# Mutations in a minibinder against the nucleoside-triphosphatase THEP1

The target was the nucleoside-triphosphatase THEP1 from Pseudomonadota.

Target sequence: MTSHPLLAAIRFDAGDIDSFLAEVAARLDASGLRIRGALQSRGAASGECHCADMDLTTLGSGKTFRISQPLGAGSRGCRLHPGALADCAAFIEGELRAGADLLILNRFGRGESEGRGFRDLIASAISLGVPVLTAVRPTYAEGWRMFGGDAACDLPMETRAVVDWALQSQEARDAA

Starting binder sequence: SLFDKMSPTEQERYFSIGQRMIDNTDRYTEGLERGEGPPAATDEDEANETFEQQAEYYGFESR

Predicted complex (target, then binder):
Amino acid sequence: MTSHPLLAAIRFDAGDIDSFLAEVAARLDASGLRIRGALQSRGAASGECHCADMDLTTLGSGKTFRISQPLGAGSRGCRLHPGALADCAAFIEGELRAGADLLILNRFGRGESEGRGFRDLIASAISLGVPVLTAVRPTYAEGWRMFGGDAACDLPMETRAVVDWALQSQEARDAA
Amino acid sequence: SLFDKMSPTEQERYFSIGQRMIDNTDRYTEGLERGEGPPAATDEDEANETFEQQAEYYGFESR
Repeated sequence: MTSHPLLAAIRFDAGDIDSFLAEVAARLDASGLRIRGALQSRGAASGECHCADMDLTTLGSGKTFRISQPLGAGSRGCRLHPGALADCAAFIEGELRAGADLLILNRFGRGESEGRGFRDLIASAISLGVPVLTAVRPTYAEGWRMFGGDAACDLPMETRAVVDWALQSQEARDAA
Repeated sequence: SLFDKMSPTEQERYFSIGQRMIDNTDRYTEGLERGEGPPAATDEDEANETFEQQAEYYGFESR
């Protein structure tokens, strides 16, 4: 019996993956699925912060976590905010446990392959039978394959392929 | 939830898959510590990382 893989990554090297995932999320949400997760968004500039904003906005609830932080008054530089990333993951995990049909995460990178970032969140979703969609650049393909093994598949950056996989995942869950 | 309505056998199958993914990551990381792949990030590496390097590590676009 061939099981349907509930973990998938879009393999991409170029293109606007954030807009692509947002479009996929919107279509699946319109079809009635409870979509959870986070996508990278460009934050609204504050009057006191001039760094390039790196925000994560949660799907469904629309809560924004600022992942960047300014270096200080008068500085144009920014630092990553690791605590904010962890807070975002914890918030999403709460949403998963309250009920979810699909988890979409902006990227799977080196940090996830080394047990940081969204690694635990992905594993939690799969442990609950919630399908997971993410995206992976060629640089991180090895870590991705080691993480997912036979339980994961790769998808092209094509709307029909991704939506079909997501809907097929729902059928597999319903049969379980 | 849908999970709660699954049979105990299906619940255990999903738990096993999730745990395997964690174990796979741990095994991969242990291999890195033995030099079997790209070096793992160290605390010193994290202290010296630029914003762009930190964003890349977590798979974010830094612009």

All structures and changes in binding described here were computed predictions, not experimental observations.

## Isoleucine 22 to aspartate

Mutating isoleucine 22 to aspartate was predicted to weaken binding greatly. In the binder's first helix, Ile22 had rested against target Arg119 and Ala123. Losing that nonpolar contact may have contributed, but the variant could not be placed reliably on the target. The starting design remained the incumbent.

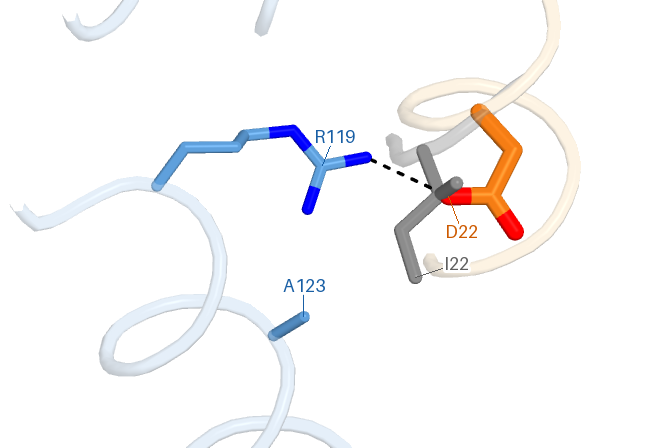
Isoleucine 22 to aspartate, with the old side chain in gray, the new one in orange, and target Arg119 and Ala123 in blue. Dashes in these pictures mark polar contacts in a single prediction; the description keeps to bonds found in a majority of the models.

## Threonine 29 to valine

Predicted affinity was higher with threonine 29 to valine, which was carried forward. Thr29, in the first helix, had only grazed target Ser113 and Glu114, whereas valine packed against Glu114. Exchanging a hydroxyl for a methyl probably suited the glutamate's nonpolar stem.

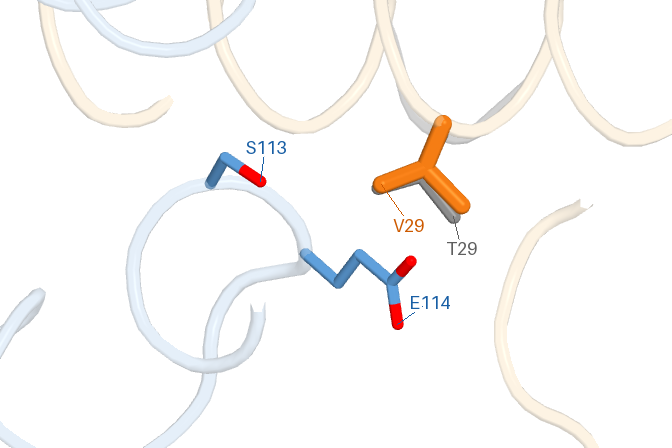
Threonine 29 to valine, beside target Ser113 and Glu114.

## Tyrosine 57 to arginine and glutamate 61 to valine

Together, tyrosine 57 to arginine and glutamate 61 to valine left predicted affinity about the same and were not kept. In the third helix, Arg57 lost the tyrosine's hydrogen bond to target Glu114 and brought a like charge near target Arg116. In the following loop, Val61 gave up salt bridges to target Arg107 and Arg137. Both positions still made backbone hydrogen bonds, which may explain the tolerance.

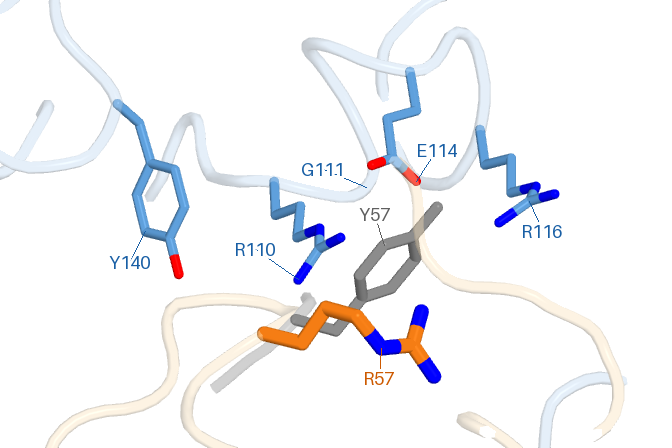
Tyrosine 57 to arginine, among target Arg110, Gly111, Glu114 and Arg116.

## Phenylalanine 15 to glutamine and glutamate 46 to isoleucine

Combining phenylalanine 15 to glutamine with glutamate 46 to isoleucine was predicted to strengthen binding greatly, and both entered the incumbent. Binder position 15 only brushed target Ser127 before and after. In the second helix, Ile46 settled against target Arg116, which glutamate had scarcely reached, and binder Ala41 gained a backbone hydrogen bond to the same arginine. Closer packing there was a plausible cause, although neither mutation was tested alone.

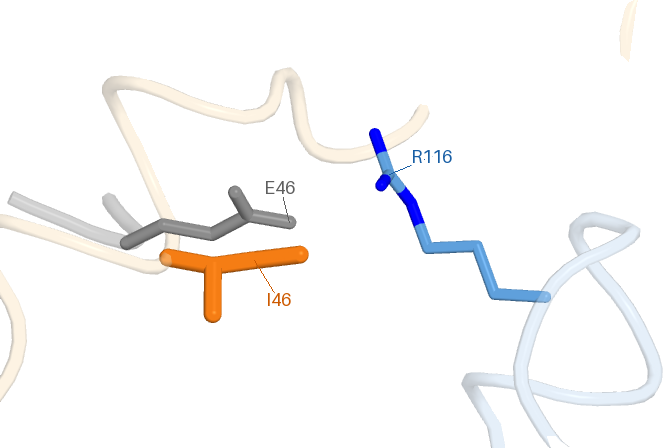
Glutamate 46 to isoleucine, beside target Arg116.

## Methionine 21 to glutamate and phenylalanine 51 to tyrosine

With methionine 21 to glutamate and phenylalanine 51 to tyrosine, predicted affinity was far lower, so the incumbent stood. Binder Met21 had contacted target Leu7, Ile126 and Phe147, while binder Phe51 lay among target residues including Met54, Cys78 and Leu80. No dependable bound structure emerged. Either a charge or a hydroxyl could have been costly in these largely nonpolar sites.

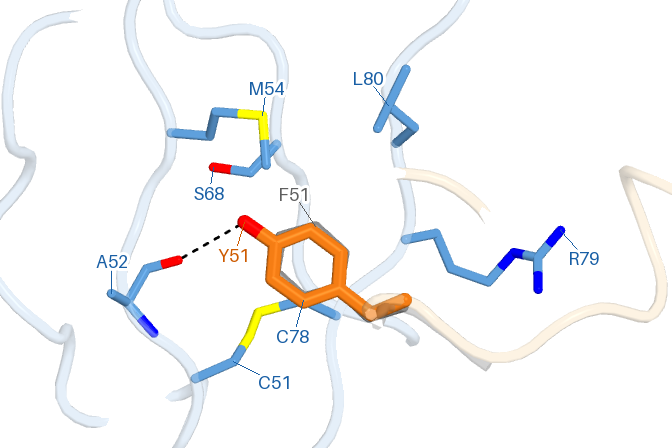
Phenylalanine 51 to tyrosine, among target Met54, Ser68, Cys78, Arg79 and Leu80.

## Arginine 13 to lysine

Changing arginine 13 to lysine was expected to make little difference and was not adopted. Neither side chain made a lasting contact with the target from this first-helix position.

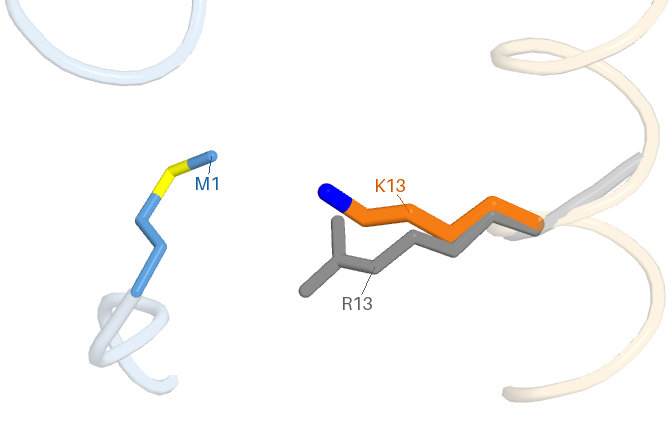
Arginine 13 to lysine, shown with target Met1.

## Methionine 21 to leucine

Predicted binding was essentially unchanged by methionine 21 to leucine, and the incumbent kept methionine. Leucine covered the same target residues, Leu7, Ile126 and Phe147, suggesting that this patch accepted either hydrophobic shape.

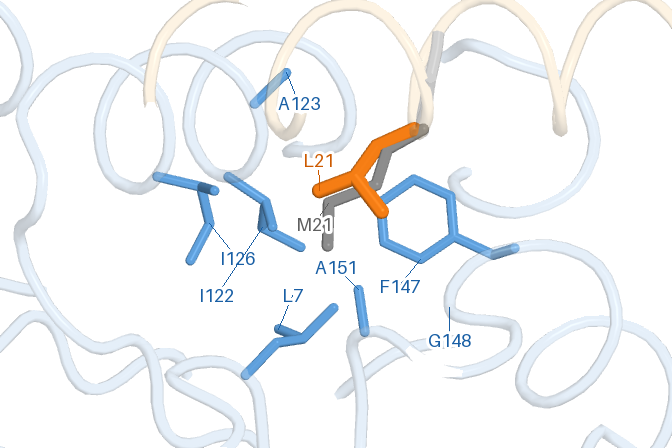
Methionine 21 to leucine, facing target Leu7, Ile126 and Phe147.

## Glutamate 10 to aspartate

Shortening glutamate 10 to aspartate had no clear effect on predicted affinity, and the incumbent stayed. Both acids, early in the first helix, reached target Ala176.

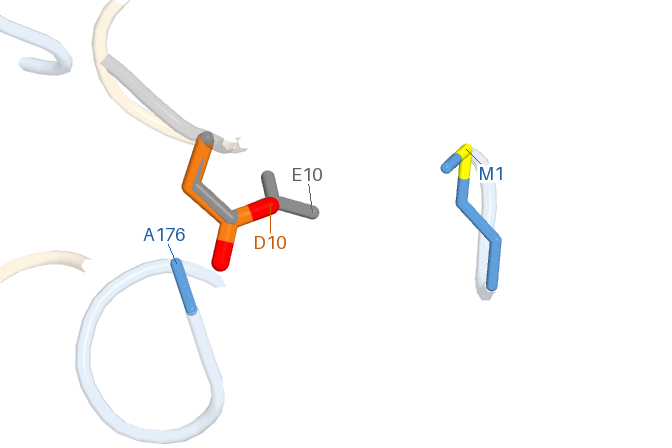
Glutamate 10 to aspartate, with target Met1 and Ala176.

## Asparagine 24 to leucine and alanine 41 to tryptophan

The pairing of asparagine 24 to leucine and alanine 41 to tryptophan was expected to hurt binding and was dropped. Binder Asn24 had hydrogen-bonded to the backbone of target Met146 and Phe147, which a leucine side chain cannot do. In a binder loop, Trp41 retained its backbone bonds and added contact with target Arg110. Position 24 was therefore the likelier, though unproven, cause.

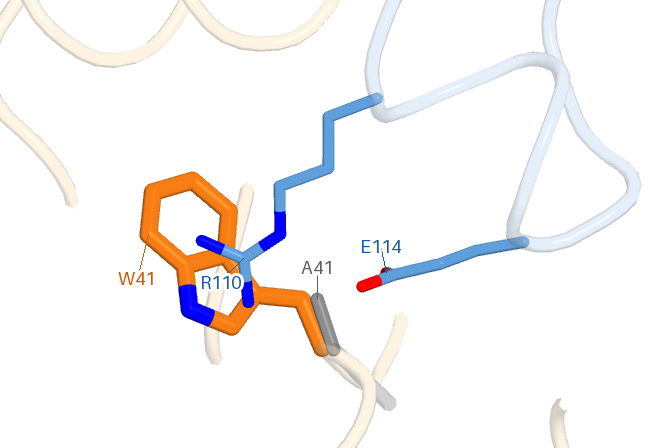
Alanine 41 to tryptophan, near target Arg110 and Glu114.

## Threonine 25 to serine and valine 29 to alanine

Predicted affinity fell below the incumbent's with threonine 25 to serine and valine 29 to alanine. Ser25 hydrogen-bonded to target Arg119 but lost the threonine's packing against target Ser113, Glu114 and Arg119. Ala29 still touched Glu114. The smaller side chains presumably filled this part of the interface less well.

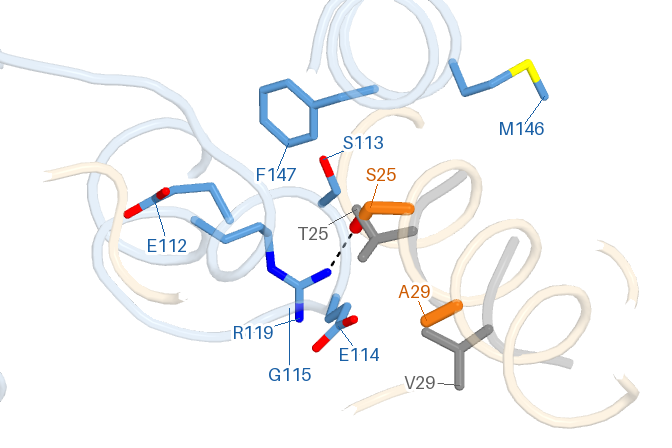
Threonine 25 to serine and valine 29 to alanine, with target Ser113, Glu114 and Arg119.

## Isoleucine 22 to tyrosine and asparagine 24 to isoleucine

A variant carrying isoleucine 22 to tyrosine and asparagine 24 to isoleucine was predicted to bind more weakly and was set aside. Tyr22 preserved contact with target Arg119 and Ala123 and also reached Asp120. Ile24 lay against target Met146 but lacked the asparagine's hydrogen bonds, again suggesting that they mattered, although the tyrosine's bulk could also have contributed.

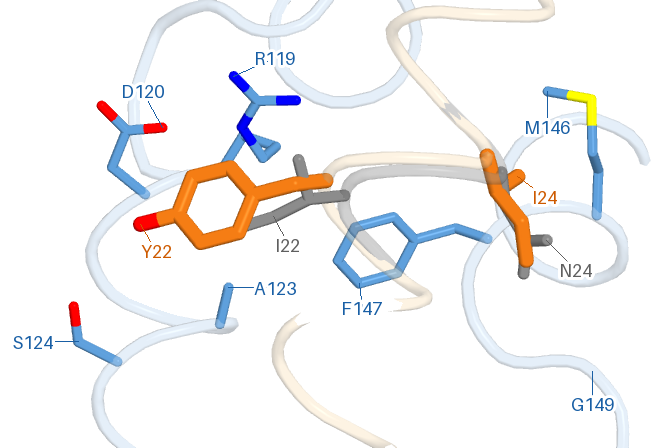
Isoleucine 22 to tyrosine and asparagine 24 to isoleucine, with target Arg119, Asp120, Ala123, Met146 and Phe147.

## Methionine 6 to valine and tyrosine 58 to leucine

Introducing methionine 6 to valine with tyrosine 58 to leucine lowered predicted affinity, and neither was retained. From the third helix, Tyr58 had spanned target Leu80, Leu85, Gly111, Arg116 and Gly117, whereas leucine made only glancing contacts. Val6, in a loop, gained contact with target Ala176, so the missing aromatic ring seemed the more probable explanation.

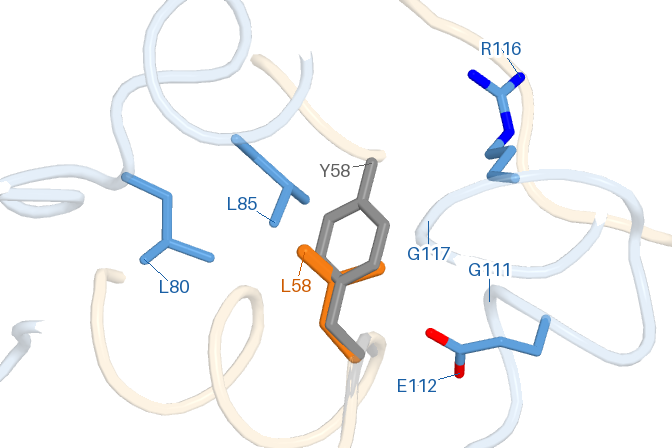
Tyrosine 58 to leucine, among target Leu80, Leu85, Gly111, Arg116 and Gly117.

## Asparagine 48 to aspartate and tyrosine 57 to leucine

Asparagine 48 to aspartate plus tyrosine 57 to leucine was predicted to weaken binding, leaving the incumbent in place. Binder position 48 had no persistent target contact in either form. Leu57 lost the tyrosine's packing and hydrogen bonds with target Glu114 and Arg116. However, the earlier Arg57 variant had tolerated similar losses, so these contacts did not fully explain the result.

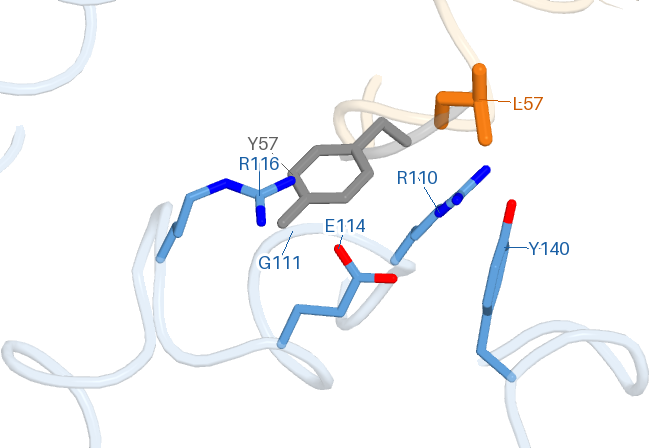
Tyrosine 57 to leucine, among target Arg110, Gly111, Glu114 and Arg116.

## Isoleucine 22 to aspartate and aspartate 26 to tryptophan

When isoleucine 22 to aspartate was joined by aspartate 26 to tryptophan, predicted affinity roughly matched that of the incumbent, which was retained. Asp22 took over the salt bridge to target Arg119 from binder Asp26, despite lying near target Asp120, while Trp26 made no stable contact. Removing a neighbouring acid may have made Asp22 more tolerable than in the first variant, but the incumbent had also changed since then.

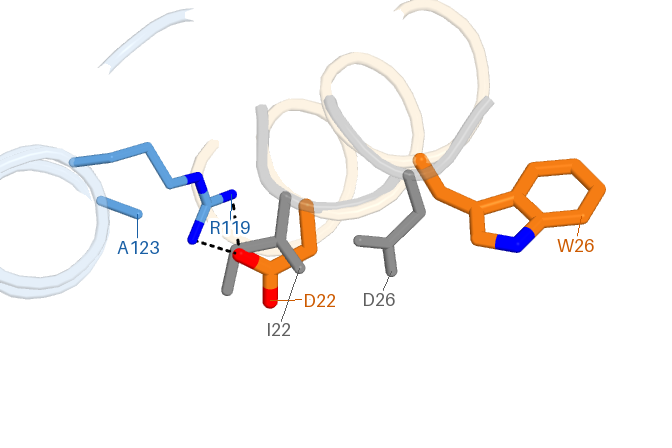
Isoleucine 22 to aspartate and aspartate 26 to tryptophan, with target Arg119 and Ala123.

## Glycine 18 to leucine and arginine 63 to histidine

Mutating glycine 18 to leucine and arginine 63 to histidine was expected to hurt binding severely, and both were discarded. Gly18 had skimmed target Ala123, Ile126 and Ser127. Leu18 packed against Ala123, but binder Tyr14 lost contact with target Ser127, and binder Ile22 with target Arg119 and Ala123. Since neither residue at position 63 engaged the target steadily, the leucine probably wedged the first helix away.

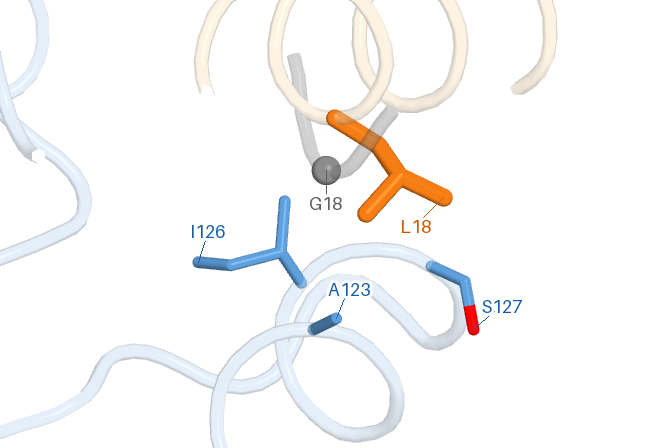
Glycine 18 to leucine, opposite target Ala123, Ile126 and Ser127.

## Isoleucine 17 to valine

Predicted affinity held level with isoleucine 17 to valine, which was not carried forward. Although one carbon smaller, valine still met target Ile126.

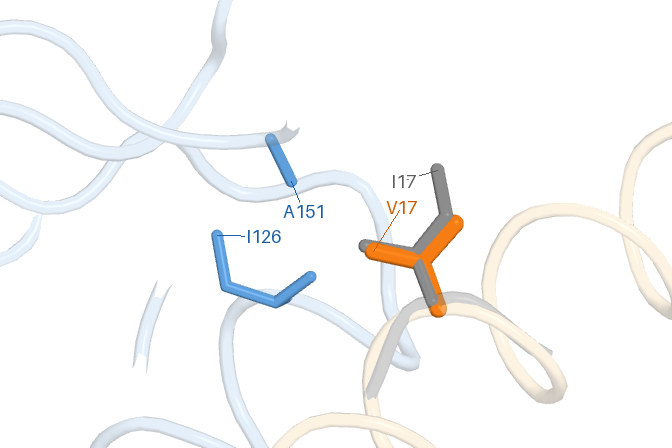
Isoleucine 17 to valine, with target Ile126 and Ala151.

## Methionine 21 to leucine and glutamate 49 to methionine

Methionine 21 to leucine together with glutamate 49 to methionine was predicted to strengthen binding, and this variant became the incumbent. Leu21 again covered target Leu7, Ile126 and Phe147. In a binder loop, Met49 lightly touched target Arg110, whereas glutamate had lacked a steady partner. Because leucine alone had been neutral, the gain probably came from Met49 or the combination, though so faint a contact hardly explained it.

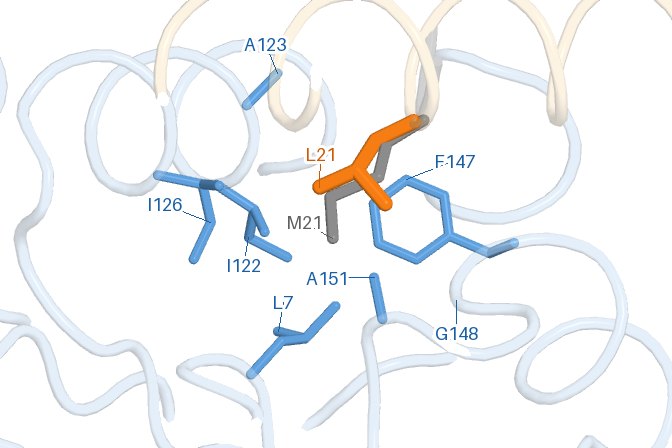
Methionine 21 to leucine, beside target Leu7, Ile126 and Phe147.

## The resulting design and what the predictions favored

This last variant was the best overall, with far higher predicted affinity than the start. It carried phenylalanine 15 to glutamine, methionine 21 to leucine, threonine 29 to valine, glutamate 46 to isoleucine and glutamate 49 to methionine.

Final binder sequence: SLFDKMSPTEQERYQSIGQRLIDNTDRYVEGLERGEGPPAATDEDIANMTFEQQAEYYGFESR

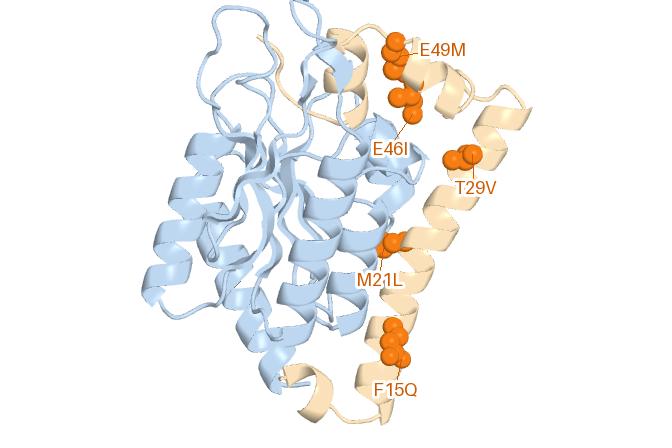
The final complex, with the target in pale blue, the binder in pale orange and the side chains that differ from the start as orange spheres.

Along the binder's first helix, the predictions favored leucine or methionine at 21 for the target's hydrophobic patch, and threonine at 25 and valine at 29 against target Glu114. They also favored glycine at 18, where space appeared tight, and asparagine at 24 to bond with the target backbone. Isoleucine suited position 22, where aspartate was tolerated only in a variant lacking Asp26.

Elsewhere, the favored binder placed Ile46 against target Arg116, carried Met49, and set the aromatic rings of Phe51 and Tyr58 around target Leu80. Binder Phe60 packed nearby but was never varied, while positions 57 and 61 supplied backbone hydrogen bonds. Although much of the evidence came from paired mutations, the predictions argued against bulk at 18, charge at 21, nonpolar residues at 24, added polarity at 51 and smaller side chains at 25 and 58.